Our starting design is a 63-residue minibinder that sets two helices and a tail against a Lactobacillus S-layer protein C-terminal domain-containing protein.

The target sequence: MEFYTGVSTVSEASANANNNATLWIQTKYLATSKASTPSLVQKTVTHAAQGYTAAGTKTKKVFSAFSTVCVKANPIHIDGGQYYTSGDFYQVYNADGTYTNYYISVSNIDGTKRTLTKNAYICATSTRRATKTVLKKGTTITKYGGSYKFKNGKLYYRIQGATATNKRYVKVANFK

The starting binder: QFPNISNLELANRMEQVESLAGNPTFQRLKAKLEAGTMTDADMDLAMRMIREARRAAGDDDDQ

Predicted complex (target, then binder):
Amino acid sequence: MEFYTGVSTVSEASANANNNATLWIQTKYLATSKASTPSLVQKTVTHAAQGYTAAGTKTKKVFSAFSTVCVKANPIHIDGGQYYTSGDFYQVYNADGTYTNYYISVSNIDGTKRTLTKNAYICATSTRRATKTVLKKGTTITKYGGSYKFKNGKLYYRIQGATATNKRYVKVANFK
Amino acid sequence: QFPNISNLELANRMEQVESLAGNPTFQRLKAKLEAGTMTDADMDLAMRMIREARRAAGDDDDQ
């Protein structure tokens, strides 16, 4: 047992961002930094998300597509340098207001705007269209996370409007 | 066997196989993936289940 300050009761709770987090302070270091619960919000993971460390290294944890996560409202920038991942990330928290040491790319949650260089189908699978609408060259849409490799060997992005029951993809080649 | 793939790529493939969504073994593998406790044996099993389900559902690789 490392340091133990004897704080044994829930000392405060913050309802920030609809969380009913109850803070539990374990050590004298945490007790000296005890403050309000961070601004936490629930977000939907539109694309399955690799869990990262603060250093930009991949963990074994993956957050499922269309799950909800509790995150600090403002993303941070992670600089993974030459060998690890860099970008903007949400910091993941437990429902009780403690963080998890996991980070999720903003691209899996908020997405990234990209502009089509070709007319594009919206696909549900590699062989079936999600809709008959054709997206026109020059249209800007939101894509989420990285690409999917379908069984036809081609790469696709998940796009805006996708849900667990309404899969929507556009070929990566349509943005090149 | 199967080439090692990343946990993220496995998650993407598991998401694409709707016929397995109610399968208890598949759900336990998803839970391990979300917990970060997937083993190599778990990965092999998940990939076998995905390949077989894709074949049955008509989303099979063309040979």

On the binder's first helix, N7, L8 and A11 meet the target's loops at K60, A48, A49 and V62, while N12 and E15 reach its strand residues Y148 and R158. On the second helix, L33 and E34 lie along the target's K61 to S64, and in the tail D59 rests against the target's K151. Every structure and outcome here is computed, with the ranking set by prediction and never by experiment.

We begin with N to E at position 7, where the asparagine hydrogen-bonds to the backbone of the target's K60. The variant ranks about level with the start, which remains the working design. Glutamate leans on K60 without that bond, and the binder's D59 leaves the target's K151. Apparently the hydrogen bond is replaceable.

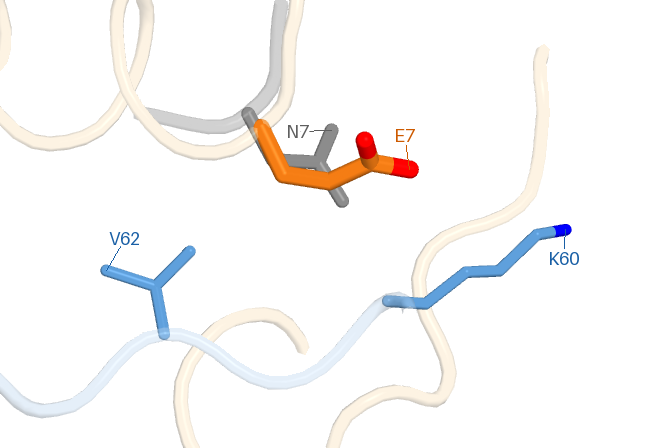
N to E at position 7 beside the target's K60 and V62, with the old side chain gray, the new one orange and target residues blue. The close-ups each come from a single predicted structure, whose polar contacts are dashed; the discussion ignores those that don't recur across predictions.

Next comes L to P at position 8, whose leucine sits against the target's A48 and A49. This ranks lower, and the complex cannot be placed reliably. Proline probably gives up nonpolar contact and may strain the helix.

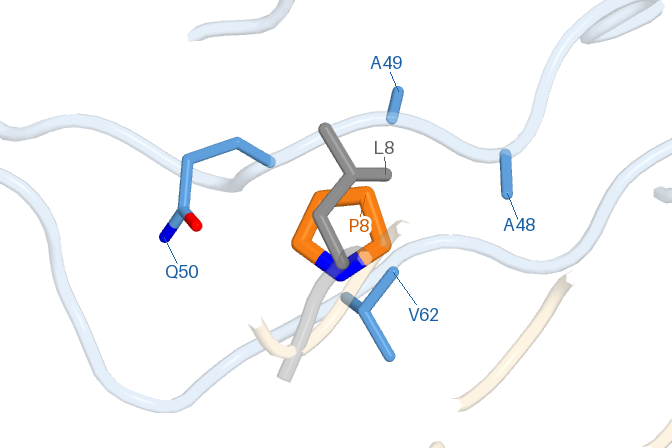
L to P at position 8, near the target's A48, A49 and V62.

Now take N to Y at position 7, again replacing the asparagine bonded to the target's K60. It ranks higher and becomes the working design. Tyrosine lies against K60, plausibly because a flat ring suits lysine's long carbon chain. Elsewhere, the binder's E15 settles against the target's Y148. In the tail, G58 and D61 gain hydrogen bonds to the target's K151 and S126 respectively, while D59 loses its contact.

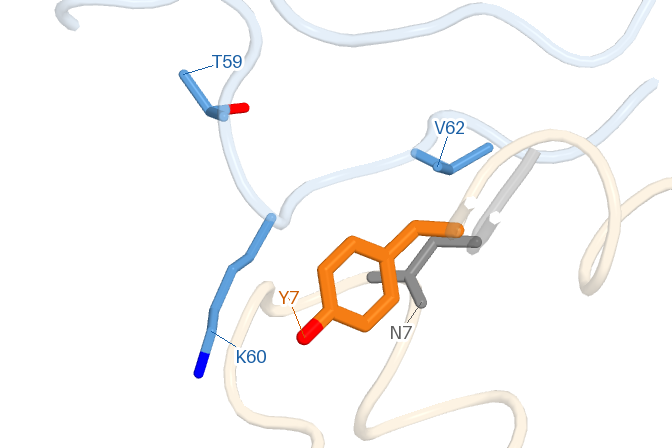
N to Y at position 7, with the target's T59, K60 and V62.

With L to K at position 8, we replace the leucine facing the target's A48 and A49. The variant ranks far lower, with no dependable pose. A charge is probably unwelcome against these small nonpolar residues.

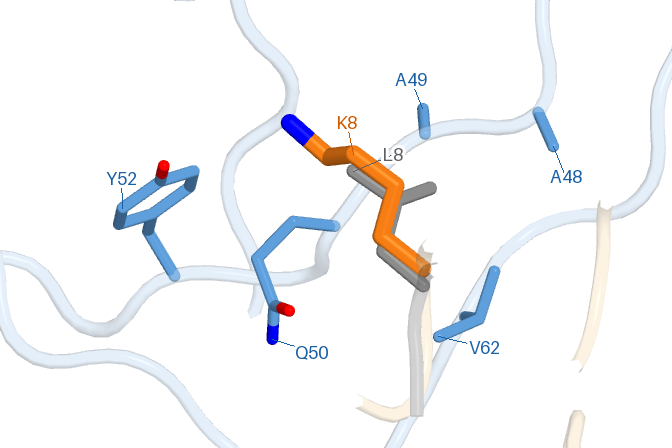
L to K at position 8, laid onto the earlier pose near the target's A48 and A49.

On the second helix, A to P at position 35 changes a residue that only grazes the target's K61 and Y102. It ranks much lower, and its placement is uncertain. Proline lacks a backbone NH, so it may distort the helix right beside the binder's contacting residues L33 and E34.

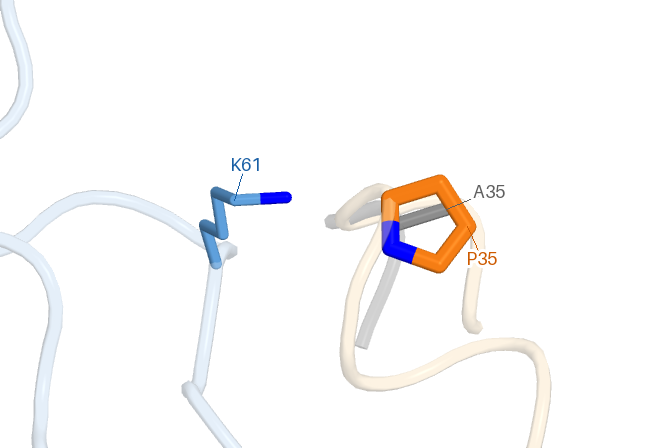
A to P at position 35, next to the target's K61.

Consider A to L at position 11, where alanine nestles against the target's V62. The result ranks far below the working design, and no trustworthy complex emerges. The surfaces probably meet too closely here for a larger side chain.

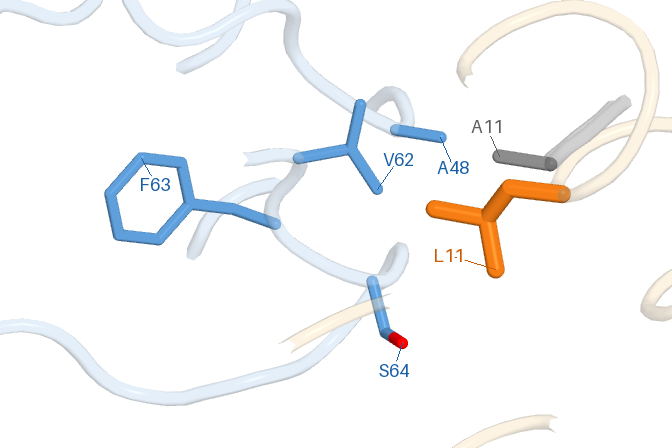
A to L at position 11, among the target's A48, V62, F63 and S64.

The mutation E to D at position 15 shortens a glutamate that touches and hydrogen-bonds to the target's Y148 and forms a salt bridge with its R158. This variant ranks lower, its pose unresolved. Aspartate keeps the charge but may lack the reach to serve both partners.

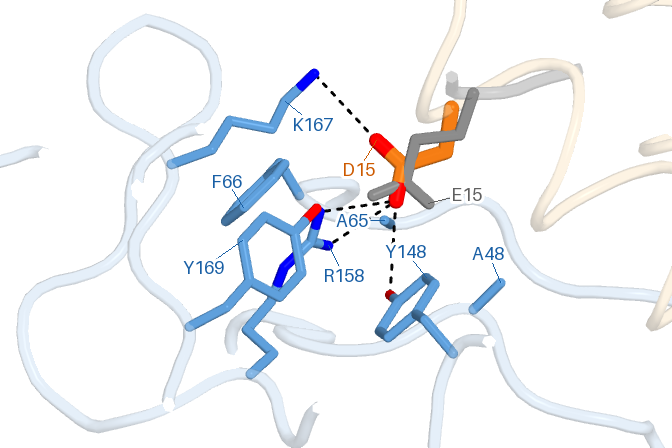
E to D at position 15, with the target's Y148 and R158.

In a binder loop, M to Y at position 38 replaces a methionine whose backbone hydrogen-bonds to the target's K60. It ranks lower, without a reliable placement. Tyrosine could offer the same backbone bond, so the contacts leave this unexplained.

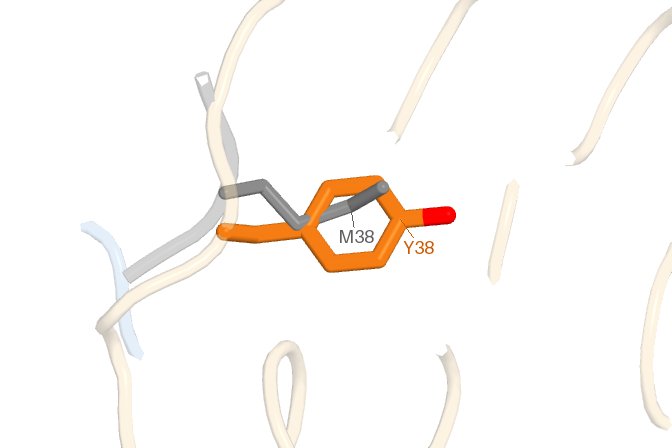
M to Y at position 38, with no target residue near enough to draw.

E to R at position 15 reverses the charge of the glutamate that engages the target's Y148 and R158. The variant falls far lower in the ranking, and the prediction settles on no clear pose. Arginine would face another arginine, likely turning attraction into repulsion.

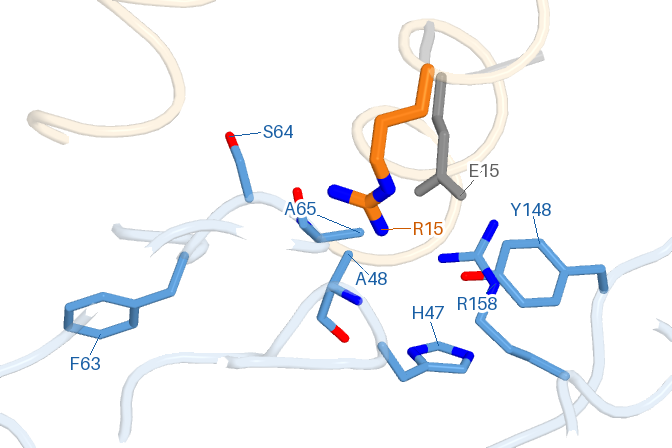
E to R at position 15, laid onto the earlier pose near the target's Y148 and R158.

Its neighbor changes in Q to E at position 16, where glutamine brushes the target's Y148, K149 and F150. This ranks lower, with the docking left in doubt. Perhaps a charge is costly beside those aromatic rings, though such light contact is thin evidence.

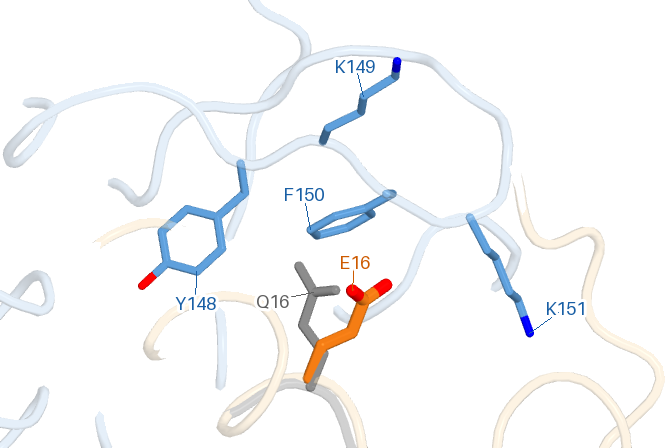
Q to E at position 16, alongside the target's Y148 through K151.

At the tip of the tail we have Q to V at position 63. The glutamine rests on the target's F150 and hydrogen-bonds to its Y169. The variant ranks far higher and is our new working design. Yet valine only skims the target's K151, and the binder's D61 loses hydrogen bonds to the target's S126 and K151. The contacts do not explain the gain, though the tail may be settling differently.

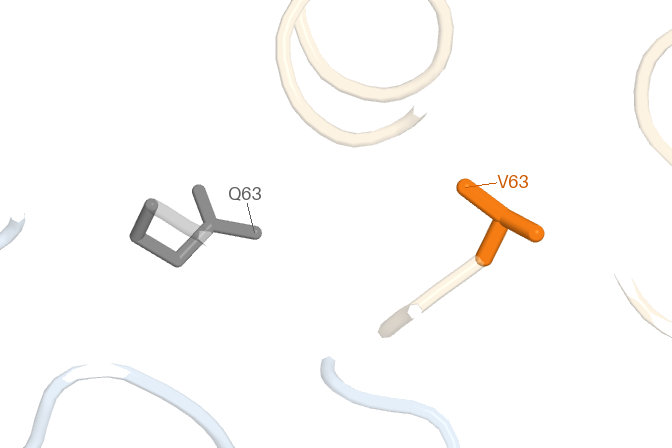
Q to V at position 63, with the old binder laid onto the new pose and no target residue close enough to show.

Then comes Y to E at position 7, removing the ring that lies against the target's K60. It ranks much lower. Glutamate still touches K60, but the backbone hydrogen bond between the binder's L33 and the target's V62 disappears. Glutamate earlier matched asparagine, which tyrosine beat, so the ring's broad surface seems to be the advantage.

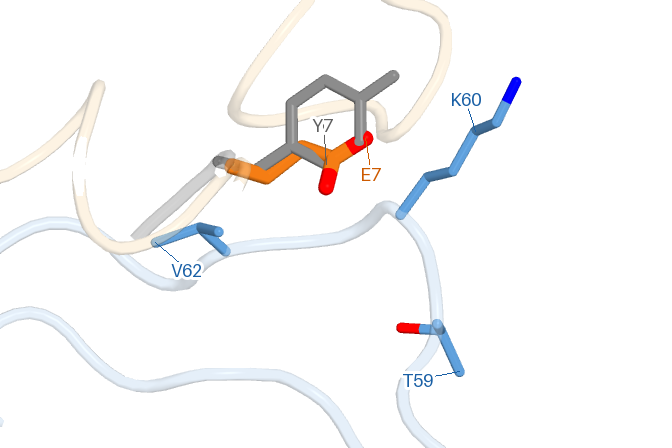
Y to E at position 7, beside the target's T59, K60 and V62.

E to M at position 15 puts a neutral side chain in place of the glutamate held by the target's Y148 and R158. The ranking is far lower, and the pose cannot be trusted. Methionine has length but cannot form the salt bridge. Together with aspartate and arginine, it suggests this site needs both reach and negative charge.

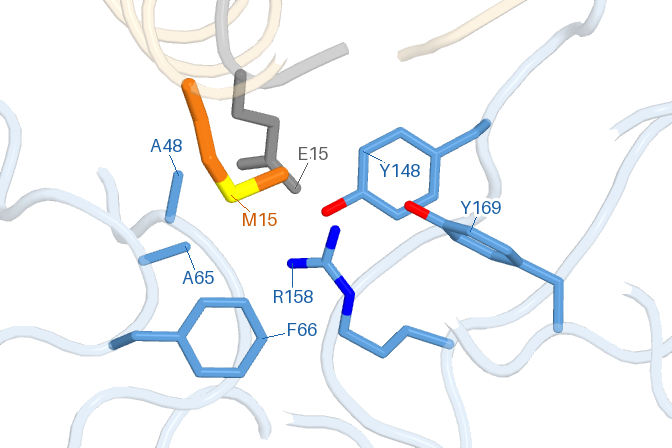
E to M at position 15, near the target's Y148, R158 and Y169.

In the tail, D to S at position 61 alters an aspartate now in only faint contact with the target's K151. This variant ranks lower. Even so, the binder's S61 and D62 gain backbone hydrogen bonds to K151, and its R54 comes to rest against that lysine. Added contacts cannot explain a decline, but losing negative charge near a basic patch might.

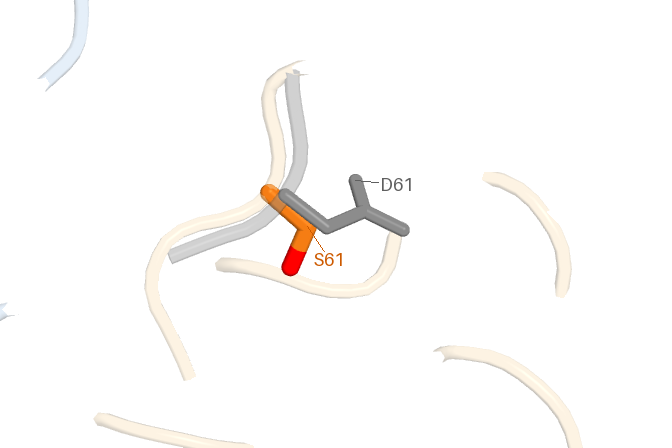
D to S at position 61, with no target residue within drawing distance.

Now look at E to H at position 34. The glutamate bonds through its backbone to the target's K61, and touches and hydrogen-bonds to its S64. The variant ranks far higher, and we carry it forward. Histidine keeps those hydrogen bonds, adds a bond to the backbone of S64, and lies against the target's F63. Its ring likely suits this loop by combining a flat face with polar atoms. Meanwhile, the binder's Q16 trades a hydrogen bond to the target's Y169 for contact with its F150.

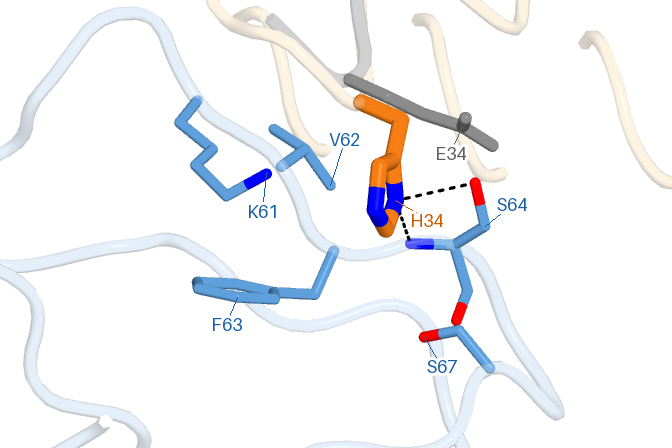
E to H at position 34, along the target's K61 through S64.

A to W at position 11 brings a large ring to the spot where alanine meets the target's V62. It ranks far lower, and no convincing arrangement is found. As with leucine, crowding is the likely cause.

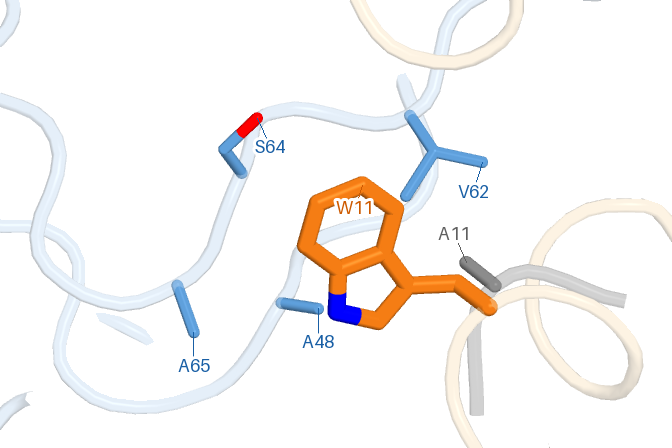
A to W at position 11, surrounded by the target's A48, V62, S64 and A65.

The best design overall therefore carries N to Y at position 7, E to H at position 34 and Q to V at position 63. It ranks far higher than the start, and its interface is predicted with confidence.

Its sequence: QFPNISYLELANRMEQVESLAGNPTFQRLKAKLHAGTMTDADMDLAMRMIREARRAAGDDDDV

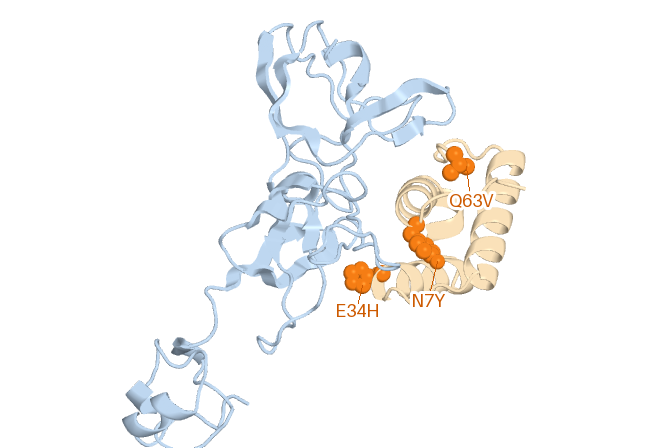
The final complex, with the target pale blue, the binder pale orange and the side chains changed from the start as orange spheres.

So what does this target want from a binder? On the first helix, the predictions favor tyrosine at position 7 against the target's K60, leucine at 8 against its A48, and a small alanine at 11 against its V62. They favor glutamate at 15, reaching the target's Y148 and R158, and neutral glutamine at 16 by its F150. The binder's N12 and E18 also contact the target's Y148 and K167 respectively, though neither was varied.

On the second helix, the modelled interface relies on L33 pairing with the target's V62, and favors histidine at 34 against its F63 and S64. In the tail, the binder's acidic D60 to D62 meet the target's S126, R128, F150 and K151. Aspartate is preferred to serine at binder position 61, and valine to glutamine at 63, for less certain reasons.

The predictions disfavor proline at binder positions 8 and 35, lysine at 8, bulk at 11, an acid at 7 in place of the ring or at 16, tyrosine at 38, and any loss of reach or negative charge at 15.